Mutating a nanobody against a GCN5-related N-acetyltransferase

The target is a GCN5-related N-acetyltransferase from Pseudomonadota.

Target sequence: MTIEPISSIEEVSALLAECALPVSDLSAPEPLQFFGIREGGALAAVVGLELYPPVGLLRSLAVRSGCRNRGFARELVSFAESFSAARGVTTLYLLTTTADRFFIGLGYSATSRGSAPPAIQTTTQFSSICPTSSAFLSKHLGT

Starting nanobody, numbered sequentially along the chain: QVQLQESGGGLVQAGGSLRLSCAASGNTSVLNYVGWYRQAPGKEREFVAAIFPGDLTLYADSVKGRFTISRDNAKNTVYLQMNSLKPEDTAVYYCASLQYKYWGQGTQVTVSS

Structure prediction before any mutation:
Amino acid sequence: MTIEPISSIEEVSALLAECALPVSDLSAPEPLQFFGIREGGALAAVVGLELYPPVGLLRSLAVRSGCRNRGFARELVSFAESFSAARGVTTLYLLTTTADRFFIGLGYSATSRGSAPPAIQTTTQFSSICPTSSAFLSKHLGT
Amino acid sequence: QVQLQESGGGLVQAGGSLRLSCAASGNTSVLNYVGWYRQAPGKEREFVAAIFPGDLTLYADSVKGRFTISRDNAKNTVYLQMNSLKPEDTAVYYCASLQYKYWGQGTQVTVSS
């Protein structure tokens, strides 16, 4: 299983739409990067990262419905944490409506929206895309 | 609050056609990114079709060539034209805005053999 950078916004948009996730801000100003897993040449799973050291935003985690329960989401999150830590990130943040139990199982904790760092508060995901009912979670990354 | 409303569902014979509509109440560009999804009894919700700005379209393999998604900006409405319907197309159909994750209430489509 190989995790690779994904540069095709078209492929990412298609997978996110298939999973009913937001697609409107994928061409927003940086620093948005995508990483994914391919099966048979097709994108099977993806995760997005916006890094603002010492913090980052994990976003757009999706697994194609036929590829679920194979550990792809866990592996992508683990990769994203390592990639972020290598670049000076000490805390990852995320917003989710449906995956809060999954992320809590990975060591993420509920976090007050009012405590979000300014860099996170000004992201499109935080300020306008995700509903106010979304869970706001964070994880301190080890050294 | 934006609300999405599906309409156009009903009972139809196999081989028949239906056109579903997804209309938005309130402001504005909420229909720039729209997906149609369906859920049959006892099954997970599955993707059907999506339309993006510039009328770029995406279809599930199971509906390619039979279903067509389109937009009428003057009416603030997205349509799903469903042709050559099969019994396996029976489901509740939902539209969703993929900009702000708004969902409609669903419309029932039943295809009899």

All structures and changes in binding described here are computed predictions, not measurements.

Design 1. What does Gly54Lys/Gln99Thr do to the starting nanobody, where Gly54 in CDR2 has no steady target contact and Gln99 in CDR3 rests against target Ser24? Prediction: A large loss, with no reliable binding pose. Threonine is shorter than glutamine and may reach Ser24 poorly, but its effect cannot be separated from that of the lysine. The starting nanobody remains the running best.

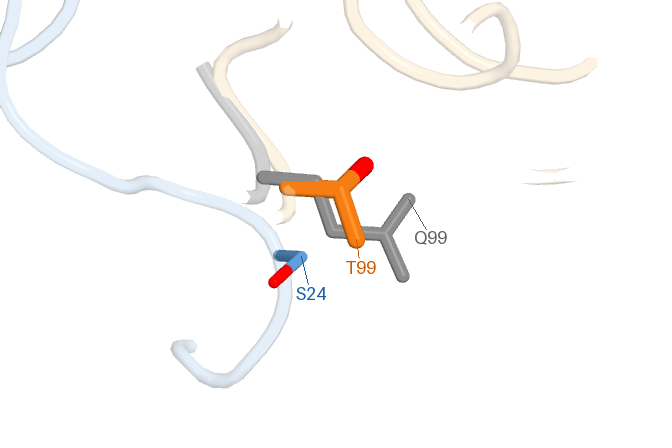
Gln99Thr beside target Ser24, with the old side chain gray, the new one orange and the target blue. In every panel, a dashed line is a polar contact in that particular model; the text counts only contacts that most of the models share.

Design 2. Binder Tyr33 in CDR1 lies against target Val23 and Ser24, while Leu56 in CDR2 makes no lasting contact. How does Tyr33Asp/Leu56Phe fare? Prediction: The loss is large, and the nanobody cannot be placed with confidence. A small, charged aspartate is probably a poor substitute for an aromatic ring covering a valine, though Phe56 may also contribute.

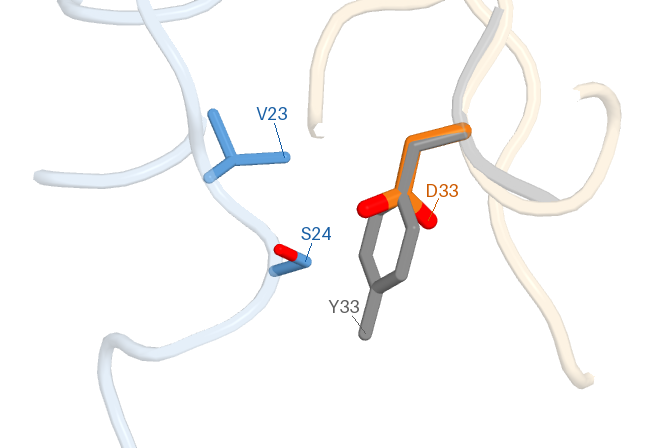
Tyr33Asp, overlaid on the earlier pose, with target Val23 and Ser24.

Design 3. Neither Pro53 nor Gly54 in the binder's CDR2 touches the target consistently. What follows from Pro53Arg/Gly54Lys? Prediction: A large loss, leaving the binding mode uncertain. The contacts do not explain it, although removing a rigid proline along with its neighboring glycine could reshape the loop.

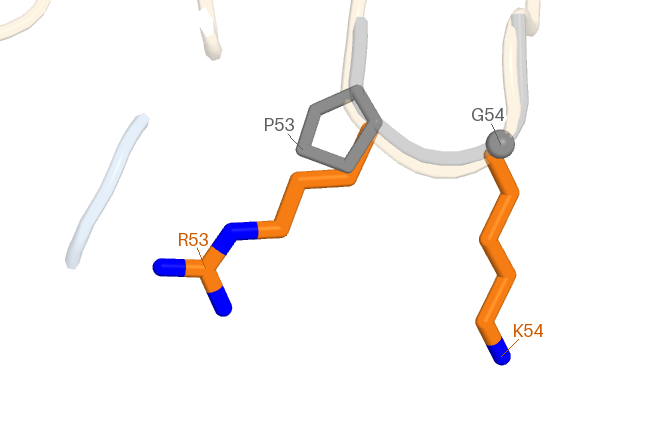
Pro53Arg/Gly54Lys, overlaid on the earlier pose, with no target residue near enough to draw.

Design 4. In the binder's CDR3, Gln99 meets target Ser24, and Tyr100 just grazes target Ser128 and Ile129. What is expected of Gln99Thr/Tyr100Glu? Prediction: Another large loss, without a dependable pose. Gln99Thr is shared with design 1, which suggests that threonine suits this position poorly, although it has a companion mutation both times.

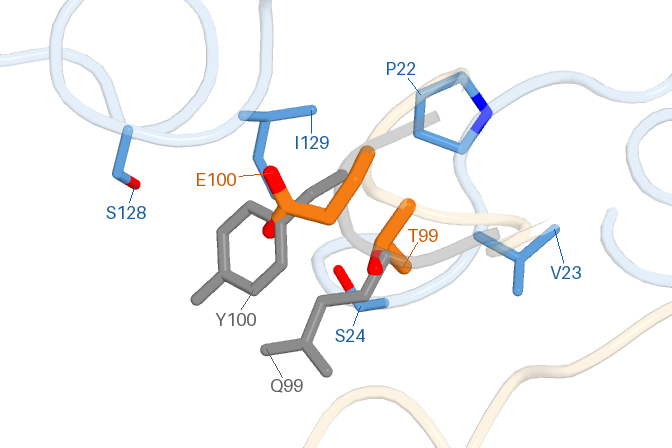
Gln99Thr/Tyr100Glu, overlaid on the earlier pose, with target Pro22, Val23, Ser24, Ser128 and Ile129.

Design 5. The binder's CDR2 sits on a target helix, with Phe52 against Ser13 and Ala17, and Leu58 against Ala14. How does Phe52Tyr/Leu58Ile compare with the running best? Prediction: It brings a large loss, and no convincing complex emerges. An added hydroxyl or a branch moved closer to the backbone could each spoil a snug fit over such small helix residues.

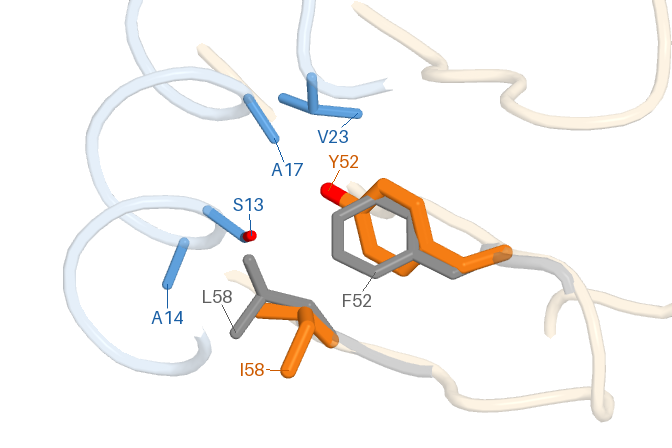
Phe52Tyr/Leu58Ile, overlaid on the earlier pose, with target Ser13, Ala14, Ala17 and Val23.

Design 6. Binder Leu98 in CDR3 contacts target Ala17 and Ala20 and forms a backbone-to-backbone hydrogen bond with target Val23. Binder Tyr33 covers Val23 and Ser24, and Tyr100 brushes Ser128 and Ile129. What comes of Tyr33Met/Leu98Val/Tyr100Phe? Prediction: A large loss, with the pose unresolved. Both residues that meet Val23 change together, so the missing ring at 33 and the shorter reach at 98 are plausible causes.

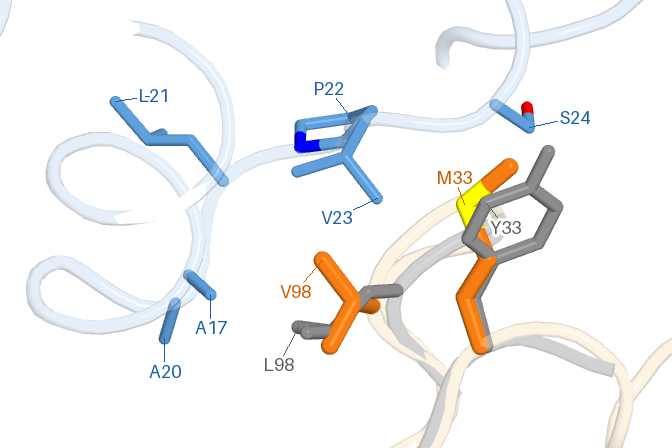
Leu98Val and Tyr33Met, overlaid on the earlier pose, with target Ala17 and Ala20 through Ser24.

Design 7. Binder Phe52 contacts target Ser13 and Ala17, Asp55 in CDR2 has no steady partner, and Lys101 in CDR3 leans on target Pro22. What is the effect of Phe52Met/Asp55Asn/Lys101Ile? Prediction: A gain, and all three mutations enter the running best. Met52 keeps Ser13 and trades Ala17 for Val23, Ile101 touches Leu21 as well as Pro22, and Asn55 stays clear of the target. A flexible methionine and a nonpolar isoleucine may fit the hydrophobic target loop better, but none of the mutations can be credited alone.

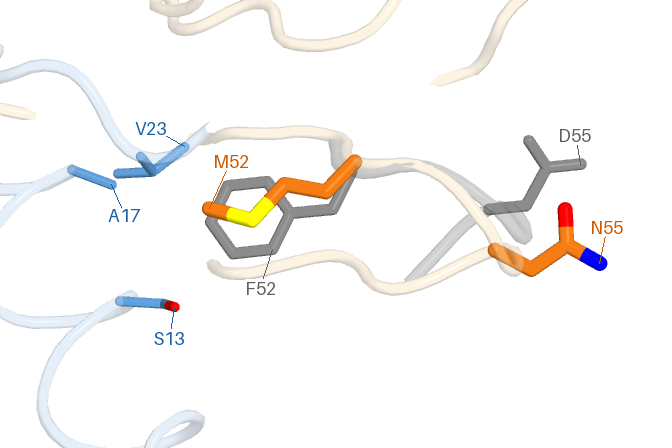
Phe52Met and Asp55Asn with target Ser13, Ala17 and Val23.

Design 8. Binder Met52 now touches target Ser13 and Val23, Gln99 touches Ser24, and Ile101 touches Leu21 and Pro22. Where does Met52Phe/Gln99Asn/Ile101Gly lead? Prediction: To a large loss and no trustworthy pose. The starting nanobody docked with Phe52, so suspicion falls more on CDR3, where asparagine shortens the reach toward Ser24 and glycine leaves nothing to cover Pro22.

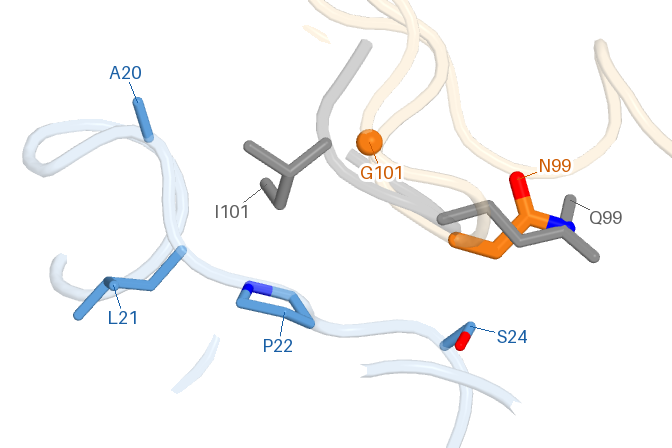
Gln99Asn and Ile101Gly with target Ala20, Leu21, Pro22 and Ser24.

Design 9. In the running best, binder Leu56 has no steady contact, and Tyr100 rests on target Ser128 and Ile129. How does Leu56Phe/Tyr100Glu perform? Prediction: This pair gives a gain and is carried forward. Phe56 lies against target Glu10, Glu100 keeps the Ser128 and Ile129 contacts, and binder Gln99 acquires a hydrogen bond to Ser24 involving the backbone. The larger ring may help by extending the interface along the helix. Both mutations appeared in earlier losses, in designs 2 and 4, so their companions or the earlier background were probably responsible there.

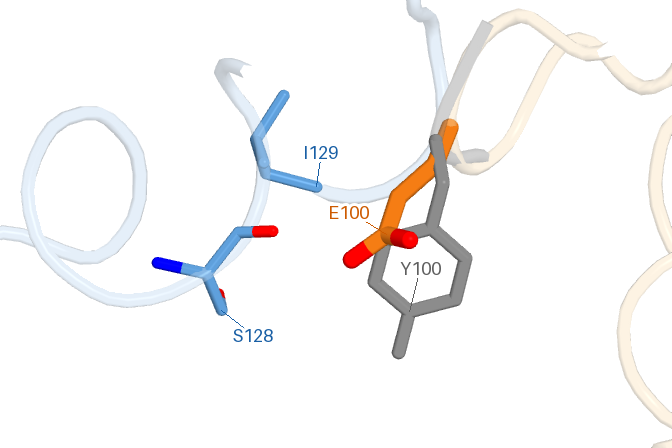
Tyr100Glu with target Ser128 and Ile129.

Design 10. What happens with Phe56Leu/Gln99Asn/Ile101Gly, given that binder Phe56 meets target Glu10, Gln99 touches and hydrogen bonds to Ser24, and Ile101 covers Leu21 and Pro22? Prediction: A large loss results, with no settled placement. The CDR3 pair from design 8 recurs, this time with Met52 intact, strengthening the inference that the target loop needs more side chain at 99, 101 or both.

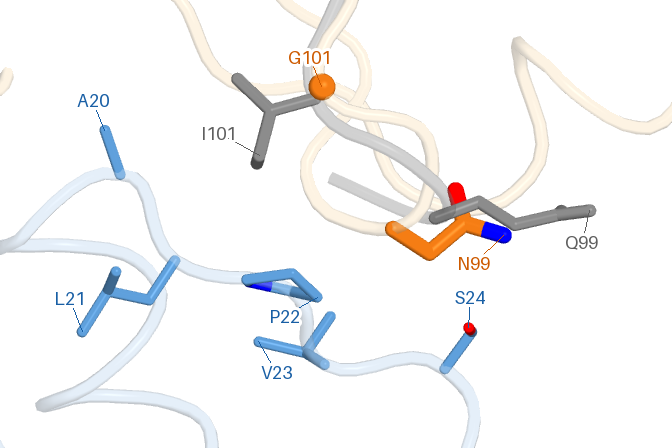
Gln99Asn and Ile101Gly, overlaid on the earlier pose, with target Ala20 through Ser24.

Design 11. Binder Tyr33 and Ile101 both meet the same target loop, the first at Val23 and Ser24, the second at Leu21 and Pro22. What does Tyr33Met/Ile101Val do? Prediction: It causes a large loss, and the docking becomes unreliable. Both replacements are hydrophobic but smaller, suggesting that nonpolar character alone is not enough for this loop.

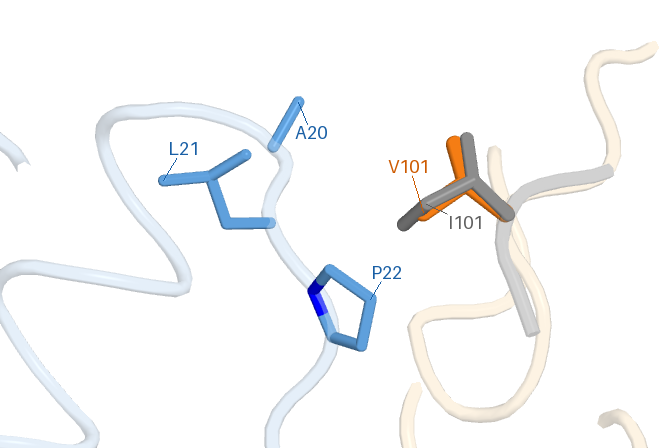
Ile101Val with target Ala20, Leu21 and Pro22.

Design 12. Binder Tyr33 sits on target Val23 and Ser24, Phe56 on Glu10, and Leu98 on Ala17 and Ala20, with its backbone bonded to Val23. How does Tyr33His/Phe56Tyr/Leu98Lys turn out? Prediction: As a large loss, lacking a credible pose. Lysine would put a charge against nonpolar alanines, and histidine offers Val23 a smaller, more polar ring. Either could matter, and the role of Tyr56 is unknown.

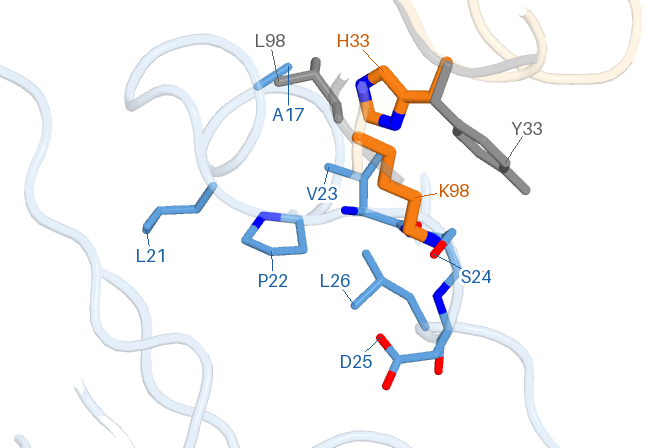
Leu98Lys and Tyr33His, overlaid on the earlier pose, with target Ala17 and Leu21 through Leu26.

Design 13. What about Tyr33Ile/Leu58Lys/Ile101Thr, which replaces the binder residues touching target Val23 and Ser24, Ala14, and Leu21 and Pro22, respectively? Prediction: The design suffers a large loss, and its position on the target is uncertain. It removes a ring and makes two hydrophobic contact residues charged or polar, so the damage may be spread across all three CDRs.

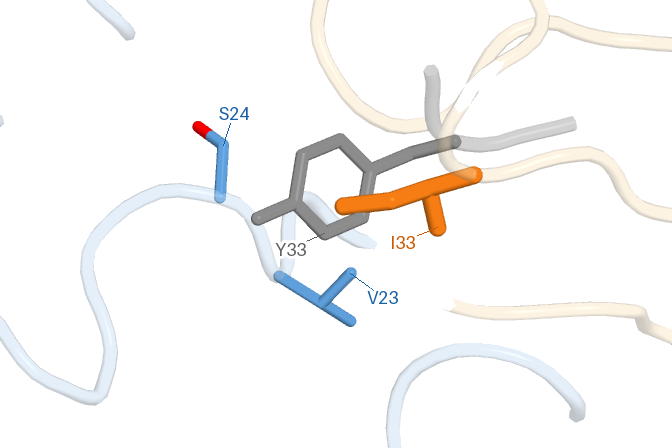
Tyr33Ile with target Val23 and Ser24.

Design 14. With binder Tyr33 against target Val23 and Ser24, and Phe56 against Glu10, what is the outcome of Tyr33Met/Phe56Leu? Prediction: A large loss, with no well-defined complex. Earlier running bests held a pose with Leu56, making Tyr33Met the likelier cause. Methionine may be unable to reproduce the broad, flat face of tyrosine.

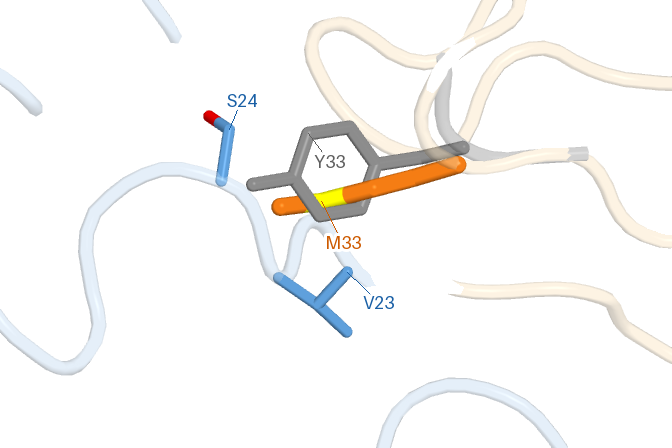
Tyr33Met with target Val23 and Ser24.

Design 15. In the binder's CDR2, Met52 spans target Ser13 and Val23, and Phe56 reaches Glu10. How does Met52Leu/Phe56Ile change matters? Prediction: A loss, though the nanobody keeps a pose. Leu52 only skims Ser13 and Val23, and Ile56 has no steady contact. Both branched side chains appear too short to reach their partners well, so the running best keeps Met52 and Phe56.

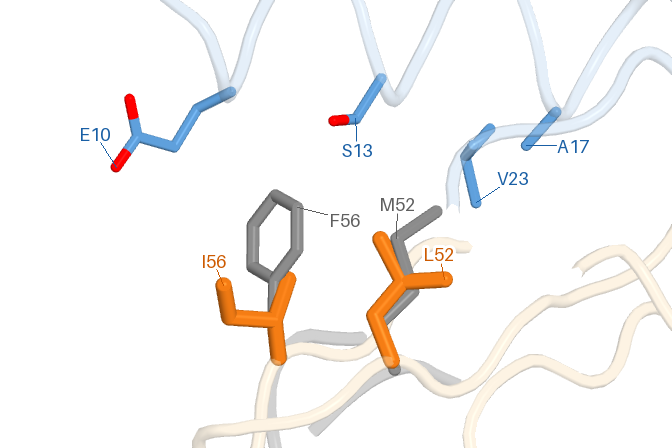
Met52Leu and Phe56Ile with target Glu10, Ser13, Ala17 and Val23.

Design 16. Binder Leu98 contacts target Ala17 and Ala20 and pairs its backbone with Val23, while Ile101 contacts Leu21 and Pro22. What follows from Leu98Asn/Ile101Gly? Prediction: The result is a large loss, with no reliable placement. A polar amide at 98 and no side chain at 101 would strip much of CDR3's hydrophobic surface from a largely nonpolar stretch of the target.

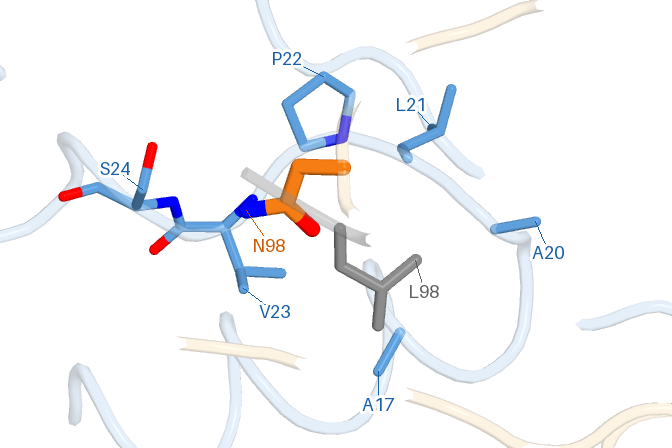
Leu98Asn, overlaid on the earlier pose, with target Ala17 and Ala20 through Ser24.

Design 17. Binder Phe56 touches target Glu10, Leu98 meets Ala17, Ala20 and the Val23 backbone, and Ile101 meets Leu21 and Pro22. How does Phe56Pro/Leu98Ile/Ile101Val fare? Prediction: A large loss, with the binding mode in doubt. Proline could distort CDR2, isoleucine's branch could disturb the fit beside the backbone hydrogen bond, and valine offers less cover. These possibilities cannot be told apart.

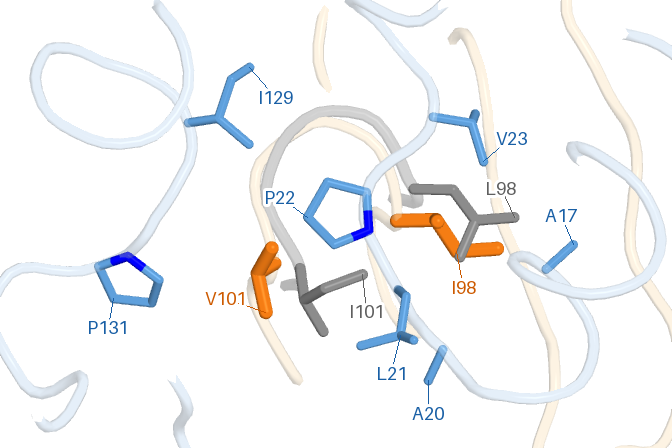
Leu98Ile and Ile101Val with target Ala17, Ala20 through Val23, Ile129 and Pro131.

Design 18. Gly54 and Thr57 in the binder's CDR2 both lack steady target contacts. What is expected of Gly54Lys/Thr57Ile? Prediction: A gain, making this the running best. Neither new side chain touches the target consistently, so the contacts offer no explanation, though an effect on loop shape is possible. Lys54 is tolerated here, which suggests that the losses in designs 1 and 3 depended on the accompanying mutations or the background.

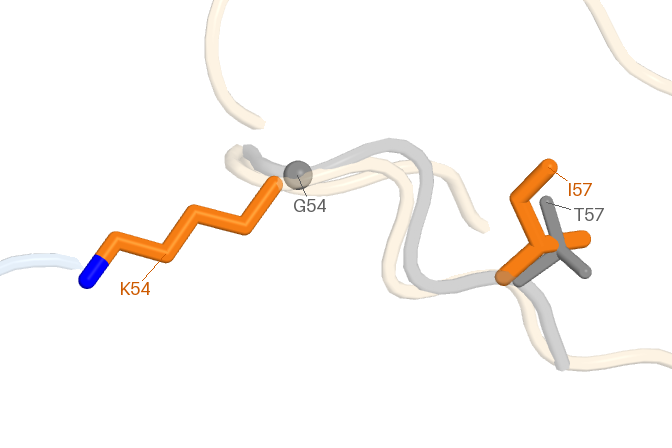
Gly54Lys/Thr57Ile, with no target residue near enough to draw.

Design 18 is the best overall, carrying Phe52Met/Gly54Lys/Asp55Asn/Leu56Phe/Thr57Ile/Tyr100Glu/Lys101Ile. It shows a large predicted gain over the starting nanobody, and its interface is modelled with moderate confidence.

Final nanobody: QVQLQESGGGLVQAGGSLRLSCAASGNTSVLNYVGWYRQAPGKEREFVAAIMPKNFILYADSVKGRFTISRDNAKNTVYLQMNSLKPEDTAVYYCASLQEIYWGQGTQVTVSS

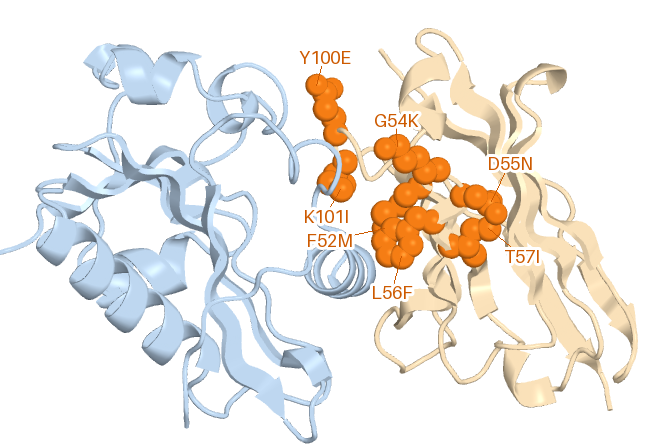
The final complex, with the target pale blue, the binder pale orange and side chains that differ from the start as orange spheres.

Against this target, the predictions favor close, mostly hydrophobic contact with the helix from Glu10 to Glu18 and the loop from Ala20 to Ser24. On the loop, they favor an aromatic binder Tyr33 over Val23 and Ser24, a long polar Gln99 at Ser24, and a bulky nonpolar Ile101 on Leu21 and Pro22. Binder Leu98 links the two regions, covering Ala17 and Ala20 while its backbone bonds to Val23.

Along the helix, the favored binder residues are a long, flexible Met52 reaching from Ser13 to Val23, an aromatic Phe56 at Glu10 and a nonpolar Leu58 on Ala14. The framework contributes too, although it was never varied: Tyr37 hydrogen bonds to the target's Ala17 backbone, Tyr37 and Trp103 contact Ala20, and Phe47 rests on Ala17 and Glu18. Binder position 100 accepts either tyrosine or glutamate beside target Ser128 and Ile129.

The predictions argue against replacing binder Tyr33, Leu58 or Leu98, shortening Gln99, shrinking Ile101, or using shorter branched residues at 52 and 56. Every design with such a change gave a predicted loss, even when the substitution looked conservative. Because mutations always came in groups, these are patterns across designs, and no single residue's contribution is established.